# Designing a nanobody against a YrhB domain

How does a binder cover a surface where oily side chains lie among charged and polar groups? This site on a YrhB domain-containing protein from Comamonadaceae mixes aromatic rings, prolines and alanines with glutamates and a serine. Burying the nonpolar groups is favorable, but polar groups stripped of water need new partners.

The target sequence is: MTITRNEATALVQSTVNQLASAAGDVFLIQPEFTVEVANGWVFFYNSEEFVRTGEPSAALAGNGPIFVTLEGKVHALATHTSWEKQLASL

The starting nanobody is: EVQLVESGGGLVQPGGSLRLSCAASGYTSYISFMGWYRQAPGKGREFVAAITRDGSTYYADSVKGRFTISRDNSKNTVYLQMNSLRAEDTAVYYCAAYSYYPYGLLYWGQGTQVTVSS

Predicted complex (target, then binder):
């Protein structure tokens, strides 16, 4: 059973909203950076303030991309290794 | 891909000074800002200072007036001059560079230890 990109986006939006709430912040998915890959999608996000202003102090430090598979499994990726290499290991 | 290499950390007494350096290499044409974050044991990474492509500088309130960020454009190197150091400045300092192409990513160096202790 495969999900659509819209369904994947909804899963990521829910995840990102929970992360933001725990941090006392507001995060936005940057849809212009979303990458479609053979087995799903990779989503990128940052703080609303950074997206709105570009100010470096608002840029998130621990915001690894989020990979969602065609089956709807959500993987929070690390920031220290490229997302391409991390996908290859899944 | 951007690679970042830090240097200049060490042990210093309160009130002392250190200068950190960070050299960027690889696909540096799309870097919009470079800067420094720090992480004390058991805490998250905290913004310290940044300098944008156009030369604008940004500082955390906790370091404003004591730290100065600067850049050597010809070498893709940023510097953090740290004066009037305090015990609470003890942390691993990470160089960071934000690249906006093809997707927005913050790249990290390996970190350099700064210890401020009597």
């Amino acid at each position: 059973m495969t999900i659509t990109r819209n369904e994947a986006t909804a899963l990521v939006q829910s995840t990102v909203n929970q992360l933001a709430s725990a941090a006392g912040d507001v995060f936005l998915i940057q849809p212009e950076f979303t990458v479609e890959v053979a087995n799903g999608w990779v989503f990128f996000y940052n703080s609303e303030e950074f997206v709105r202003t570009g100010e470096p102090s608002a840029a998130l430090a621990g915001n690894g991309p989020i990979f969602v598979t065609l089956e709807g499994k959500v993987h929070a990726l690390a920031t220290h290794t490229s997302w391409e290499k991390q996908l290859a290991s899944l | 891909e951007v690679q970042l290499v830090e240097s200049g950390g060490g042990l210093v007494q309160p009130g002392g000074s250190l200068r950190l350096s960070c050299a960027a290499s690889g696909y540096t044409s799309y870097i919009s800002f470079m800067g420094w974050y720090r992480q004390a044991p058991g805490k998250g990474r905290e913004f310290v200072a940044a300098i944008t492509r156009d030369g604008s500088t940004y500082y955390a309130d906790s370091v404003k007036g004591r730290f100065t960020i600067s850049r050597d454009n010809s070498k893709n190197t940023v510097y953090l001059q740290m004066n009037s150091l305090r015990a609470e400045d003890t942390a691993v300092y990470y160089c960071a560079a934000y690249s906006y192409y093809p997707y927005g990513l913050l790249y990290w160096g390996q970190g350099t230890q700064v210890t401020v202790s009597s």

Every structure and binding outcome here is predicted by computation, not measured. Numbering runs sequentially along each chain and follows no antibody scheme. Mutations are always in the binder, whose binding loops are CDR1, CDR2 and CDR3. Each design is built from and compared with the incumbent, the best design so far.

1. Do F33->M and L106->M strengthen the binder's hold on the target? No, predicted binding gets much weaker. In the incumbent, the binder's F33 in CDR1 rests on target F50, P56 and A59, while L106 in CDR3 only grazes target L60 and A61. The variant has no reliable pose. Flexible methionine may replace a flat ring poorly, but either mutation could be responsible.

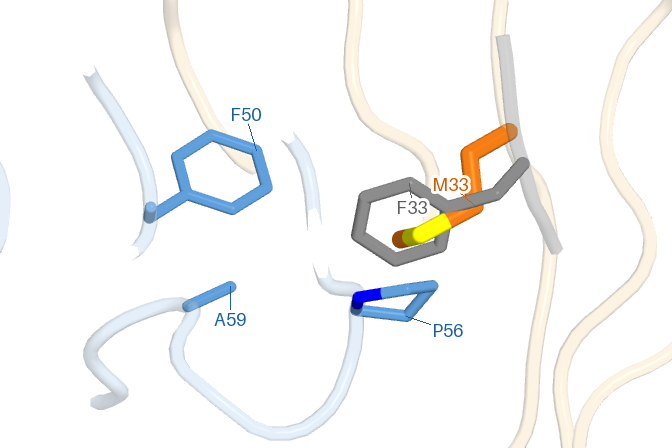
F33->M is shown with the old side chain gray, the new one orange, and target F50, P56 and A59 blue. These views use one predicted model apiece and draw its polar contacts as dashes; only those that persist from model to model count as bonds in the text.

2. Does the variant with T52->D and L106->F weaken or strengthen the association? It is predicted to weaken it. T52 in CDR2 lies against target P56, a nonpolar ring that offers a carboxylate no partner. That mismatch is a possible cause, though the variant cannot be placed with confidence and position 106 also grows.

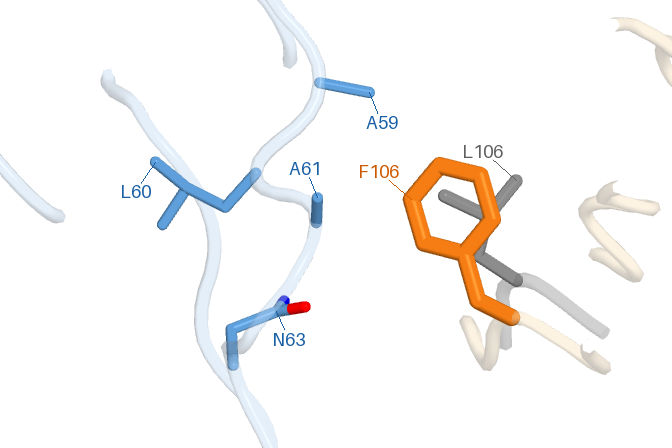
L106->F is shown beside target A59, L60, A61 and N63.

3. True or false: Y58->D with G104->P would boost affinity. True, predicted affinity rises greatly. In CDR2, Y58 lies against target E55 and P56; D58 instead hydrogen-bonds to the side chain and backbone of target S57, despite the like charge of E55 nearby. In CDR3, G104 hardly reaches target F33 and F44, whereas proline presses on both and on target Q30, and may also stiffen the loop. Binder Y100, L105 and L106 gain contacts with target F33, P65 and A61, respectively, while Y103 loses its contact with target F33 and its hydrogen bond to target E84. Both mutations carry forward in the new incumbent.

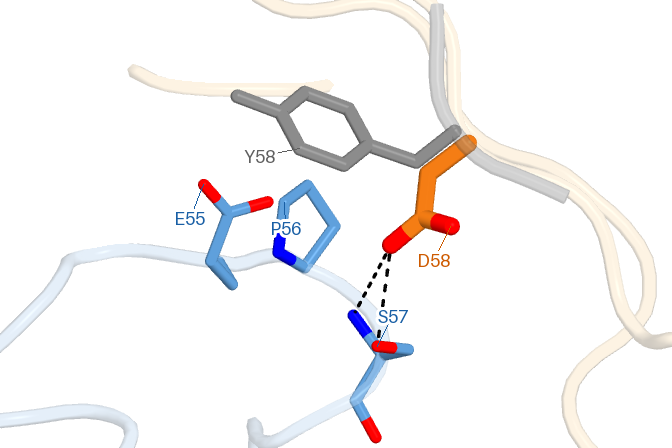
Y58->D is shown with target E55, P56 and S57.

4. Do D58->S and L106->F hurt binding? Yes, modelled binding suffers. S58 loses the hydrogen bonds to target S57 and only brushes target E55 and P56. F106 extends leucine's contact with target A61 to A59 and L60. Apparently, wider contact and relief from charge repulsion do not repay what is lost.

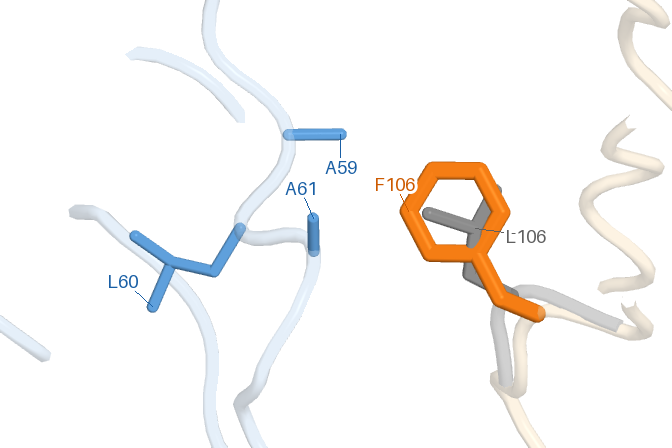
L106->F is shown with target A59, L60 and A61.

5. Do P104->G and L105->R tighten the binder's hold? No, it is predicted to loosen greatly. Glycine gives up proline's close fit against target Q30, F33 and F44. Next door, L105 covers target F44 and P65, but arginine merely skims target T81 and S82. Binder Y103 regains contact with target F33 and hydrogen bonds to target W83 and E84, yet the lost nonpolar packing seems to matter more.

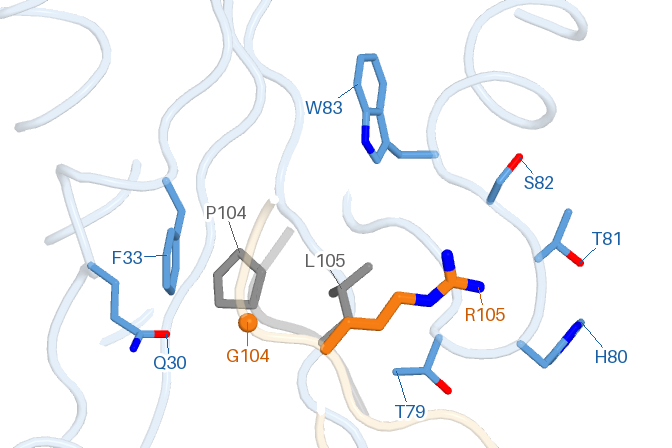
P104->G and L105->R appear with target Q30, F33 and T79 through W83.

6. Does the variant with F33->H and Y103->P weaken or strengthen the association? It weakens it sharply in the prediction. Histidine puts a more polar ring where the binder meets target F50, P56 and A59. Proline removes the CDR3 ring that lies on target V35, F44 and W83. No dependable pose emerges, so damage to either patch is an inference.

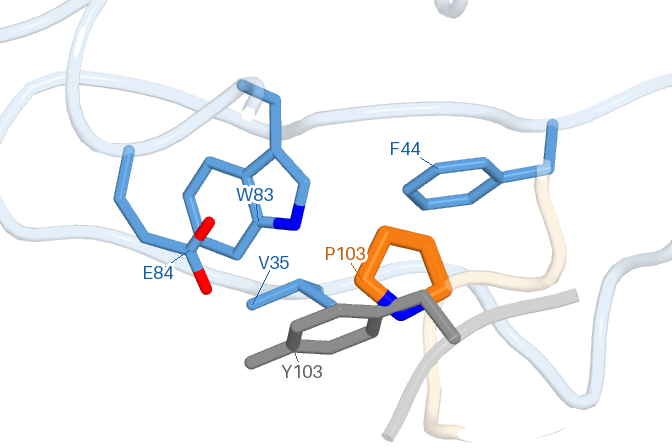
Y103->P is shown with target V35, F44, W83 and E84.

7. True or false: T52->D with P104->G would raise affinity. False; computed affinity falls steeply. The pair introduces a charge beside target P56 and removes the proline that meets target Q30, F33 and F44. Both could be costly, but the new contacts are too uncertain to tell.

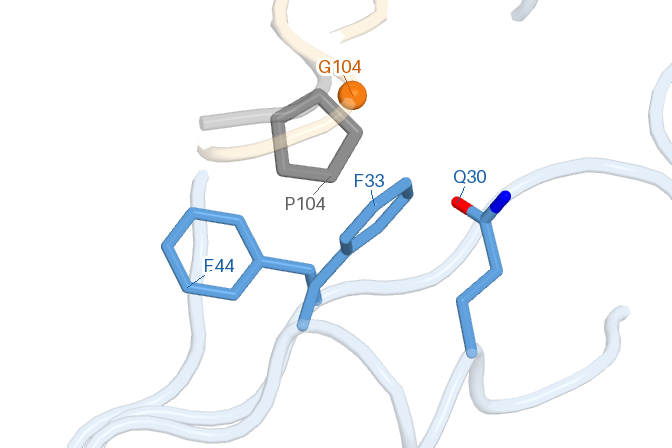
P104->G is shown with target Q30, F33 and F44.

8. Do D58->Y and L106->F hurt binding? Yes, they are predicted to hurt it. Tyrosine returns to target E55 and P56 at the expense of the hydrogen bonds to S57, and F106 spreads over target A59, L60 and A61. Binder F33 loses target A59, and binder Y100 loses target F33. Aspartate may suit position 58 better, although both designs that replace it so far also carry F106.

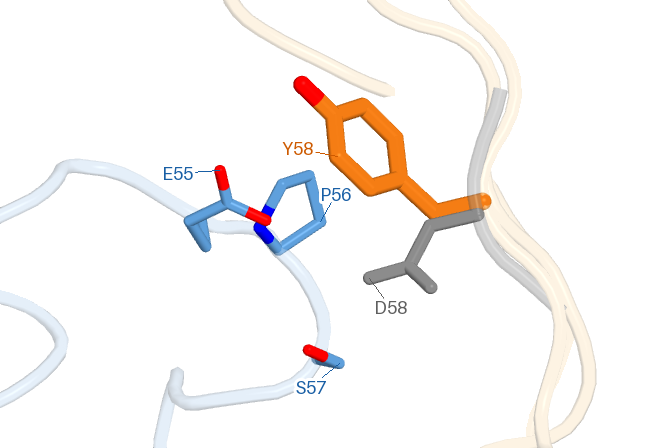
D58->Y is shown with target E55, P56 and S57.

9. Do Y103->N and P104->F strengthen the hold on the target? No, modelled binding becomes far weaker. These CDR3 neighbors together cover target Q30, F33, V35, F44 and W83, and their replacements yield no trustworthy arrangement. A ring added at 104 may be unable to stand in for one removed at 103.

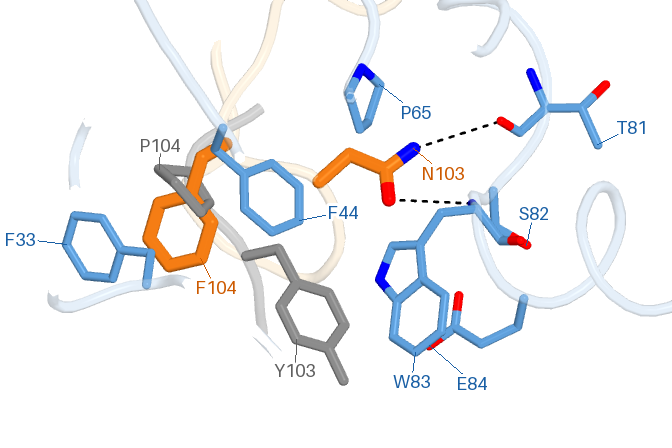
Y103->N and P104->F appear amid target residues including F33, F44, P65 and W83.

10. Does the variant with P104->F and L106->M weaken or strengthen the association? It is expected to weaken it greatly. Binder Y103 stays this time, yet the pose is again uncertain. Phenylalanine is nonpolar but lacks proline's compactness and backbone constraint, which may matter against target F33 and F44. Replacing the leucine on target A61 could also contribute.

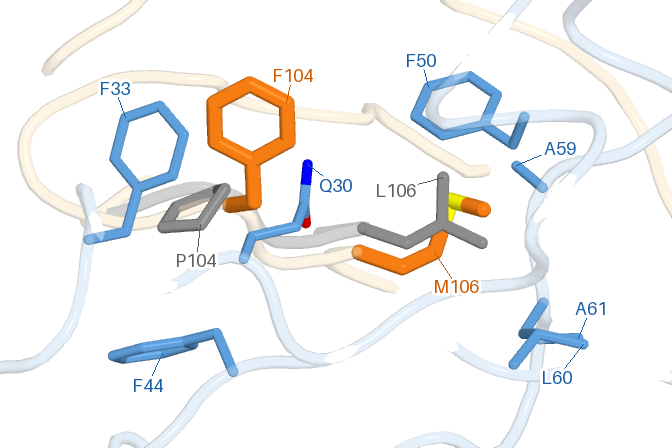
P104->F and L106->M appear with target residues including F33, F44, L60 and A61.

11. True or false: Y98->L with Y103->K would boost affinity. False; predicted affinity drops a long way. CDR3 loses both the ring on target F50 and the ring on target V35, F44 and W83. Lysine could in principle pair with target E84, but no reliable pose supports this, and its charge probably suits the oily patch poorly.

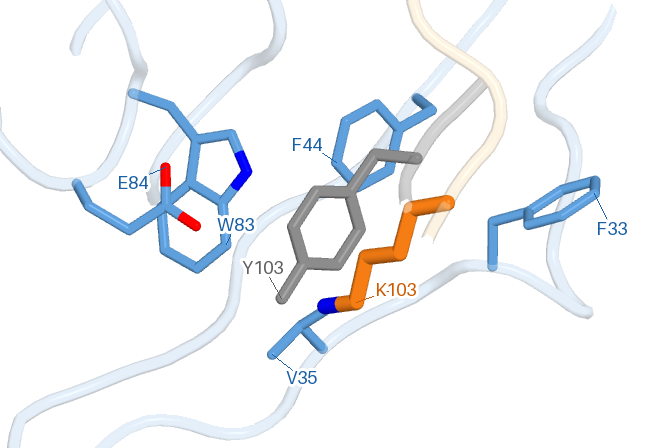
Y103->K is laid onto the earlier design's pose beside target F33, V35, F44, W83 and E84.

12. Do T52->D and Y103->N hurt binding? Yes, badly, by the prediction. D52 loses threonine's contact with target P56 and finds no steady partner. The smaller N103 keeps target F44 and W83 but loses V35. Binder Y37 gains a hydrogen bond to the backbone of target P56, but D58 loses its bonds to target S57 and binder F33 leaves target A59, suggesting that the disturbance spreads.

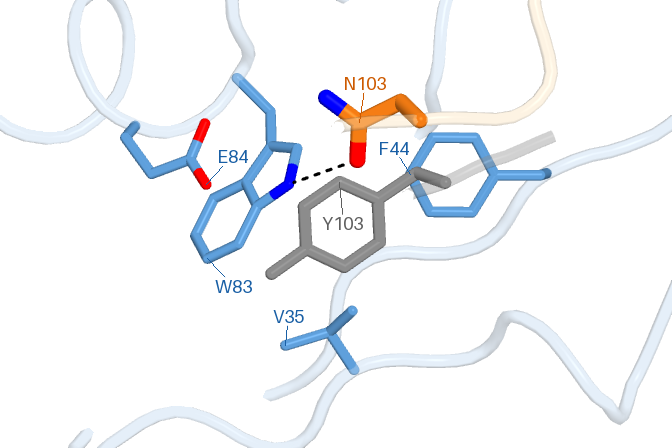
Y103->N is shown with target V35, F44, W83 and E84.

13. Do F33->M and P104->L strengthen the binder's grip? No, computed binding is much weaker. Flexible chains replace the rings that meet target F50, P56 and A59 and target Q30, F33 and F44. Their placement is unresolved, but the result suggests that nonpolar character alone is not enough.

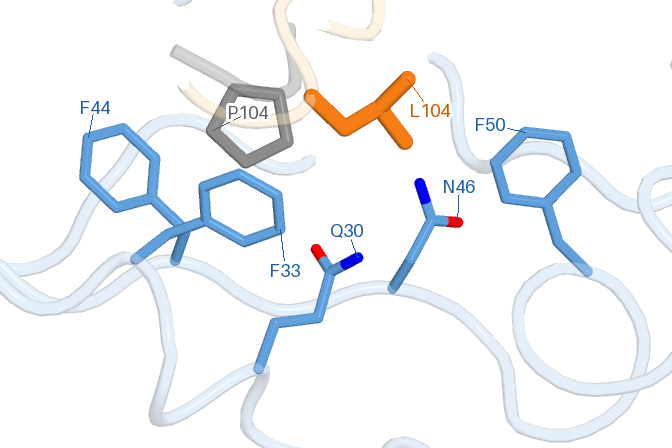
P104->L is laid onto the earlier design's pose beside target Q30, F33, F44, N46 and F50.

14. Does the variant with Y103->L and L106->Y weaken or strengthen the association? It weakens it greatly in the model. L103 keeps target V35, F44 and W83 and adds target F33. Y106 trades target A61 for A59 and L60, hydrogen-bonding to the latter's backbone. These contacts do not explain so large a drop, though Y100 parting from target F33 and L105 from target P65 may contribute.

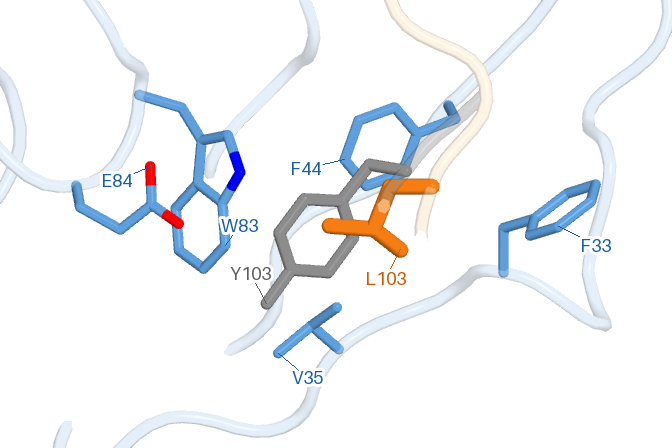
Y103->L is shown with target F33, V35, F44, W83 and E84.

15. True or false: P104->G with L106->F would increase affinity. False; predicted affinity falls sharply. F106 again reaches target A59, L60 and A61, but glycine scarcely meets target F33 and F44. Binder F33 loses target A59, and Y100 loses target F33. Design 8 shares F106 and those two losses yet suffers less, suggesting that P104 matters more than D58.

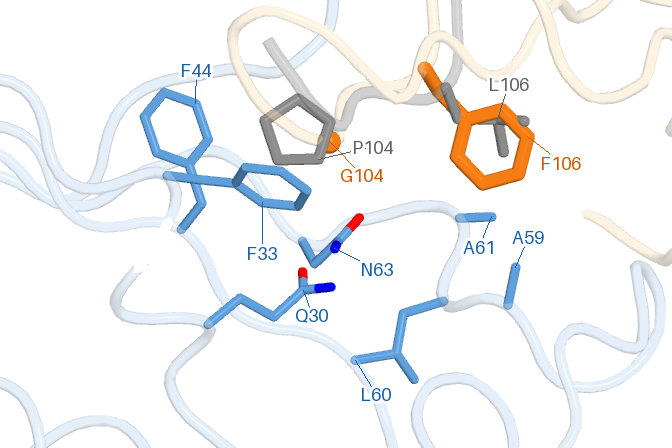
L106->F and P104->G appear with target residues including F33, F44, A59, L60 and A61.

16. Do Y98->F and Y103->W hurt binding? No, they are predicted to help. F98 stays on target F50 without the hydroxyl. W103 retains target V35, F44 and W83 and adds a hydrogen bond to target E84, while P104 loses target Q30. Tryptophan's broad ring and NH donor plausibly suit an oily patch with an acidic edge, though neither mutation is tested alone. Both carry forward in the new incumbent.

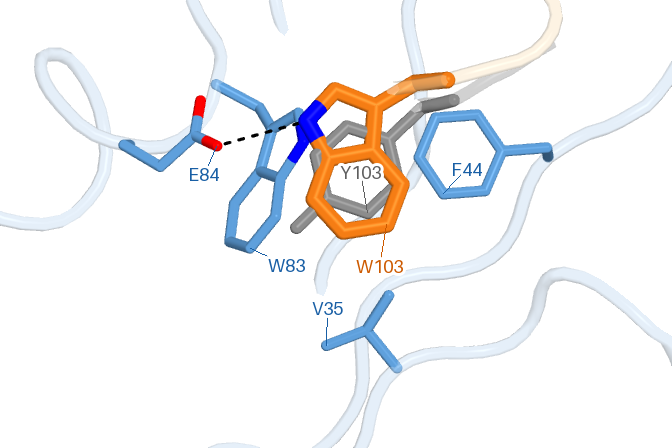
Y103->W is shown with target V35, F44, W83 and E84.

17. Do D58->F and P104->F strengthen the hold on the target? No, predicted binding is far weaker. Phenylalanine cannot supply aspartate's hydrogen bond to target S57 and may be too bulky for proline's place on target F33 and F44. Without a credible pose, both explanations remain tentative.

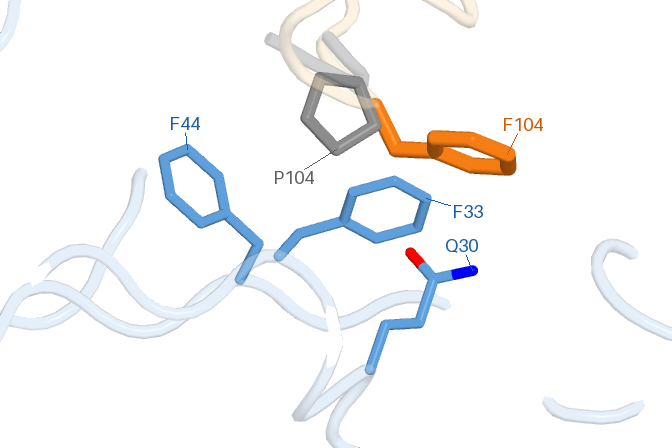
P104->F is shown with target Q30, F33 and F44.

Design 16 is the best overall, carrying Y58->D, Y98->F, Y103->W and G104->P. It is predicted to bind far better than the start, with moderate confidence in its interface.

Its sequence is: EVQLVESGGGLVQPGGSLRLSCAASGYTSYISFMGWYRQAPGKGREFVAAITRDGSTDYADSVKGRFTISRDNSKNTVYLQMNSLRAEDTAVYYCAAFSYYPWPLLYWGQGTQVTVSS

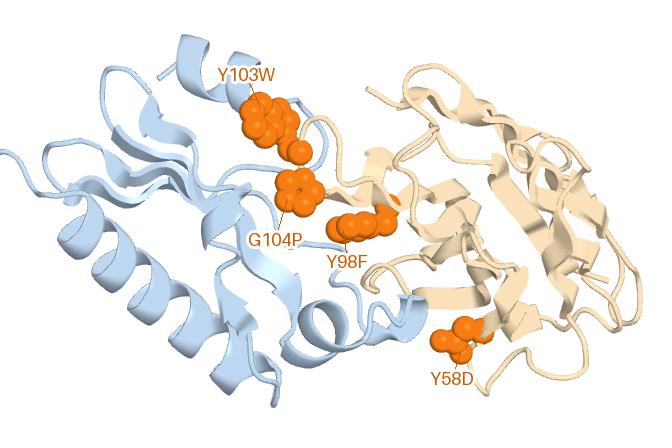
The final complex shows the target in pale blue, the binder in pale orange, and side chains that differ from the start as orange spheres.

The predictions favor a binder that covers two largely nonpolar patches. On the one formed by target F33, V35, F44, P65 and W83, they favor a large aromatic with a hydrogen-bond donor at binder position 103, proline at 104 and leucine at 105, supported by Y100. Around target F50 and P56, they favor aromatic rings at binder positions 33 and 98, uncharged threonine at 52, and aspartate at 58 to bond with target S57. Binder F47 and A50 also meet target P56, and Y37 and W108 join L106 on target A61, though of these only L106 is varied.

Because mutations come in pairs, the cautions are tentative. The predictions disfavor charge at binder positions 52 or 105, non-aromatic residues at 103, and replacing the binder's F33, D58 or P104. Larger rings at 106 add contacts but appear in no improved design, so the shape of the fit seems to matter more than its extent.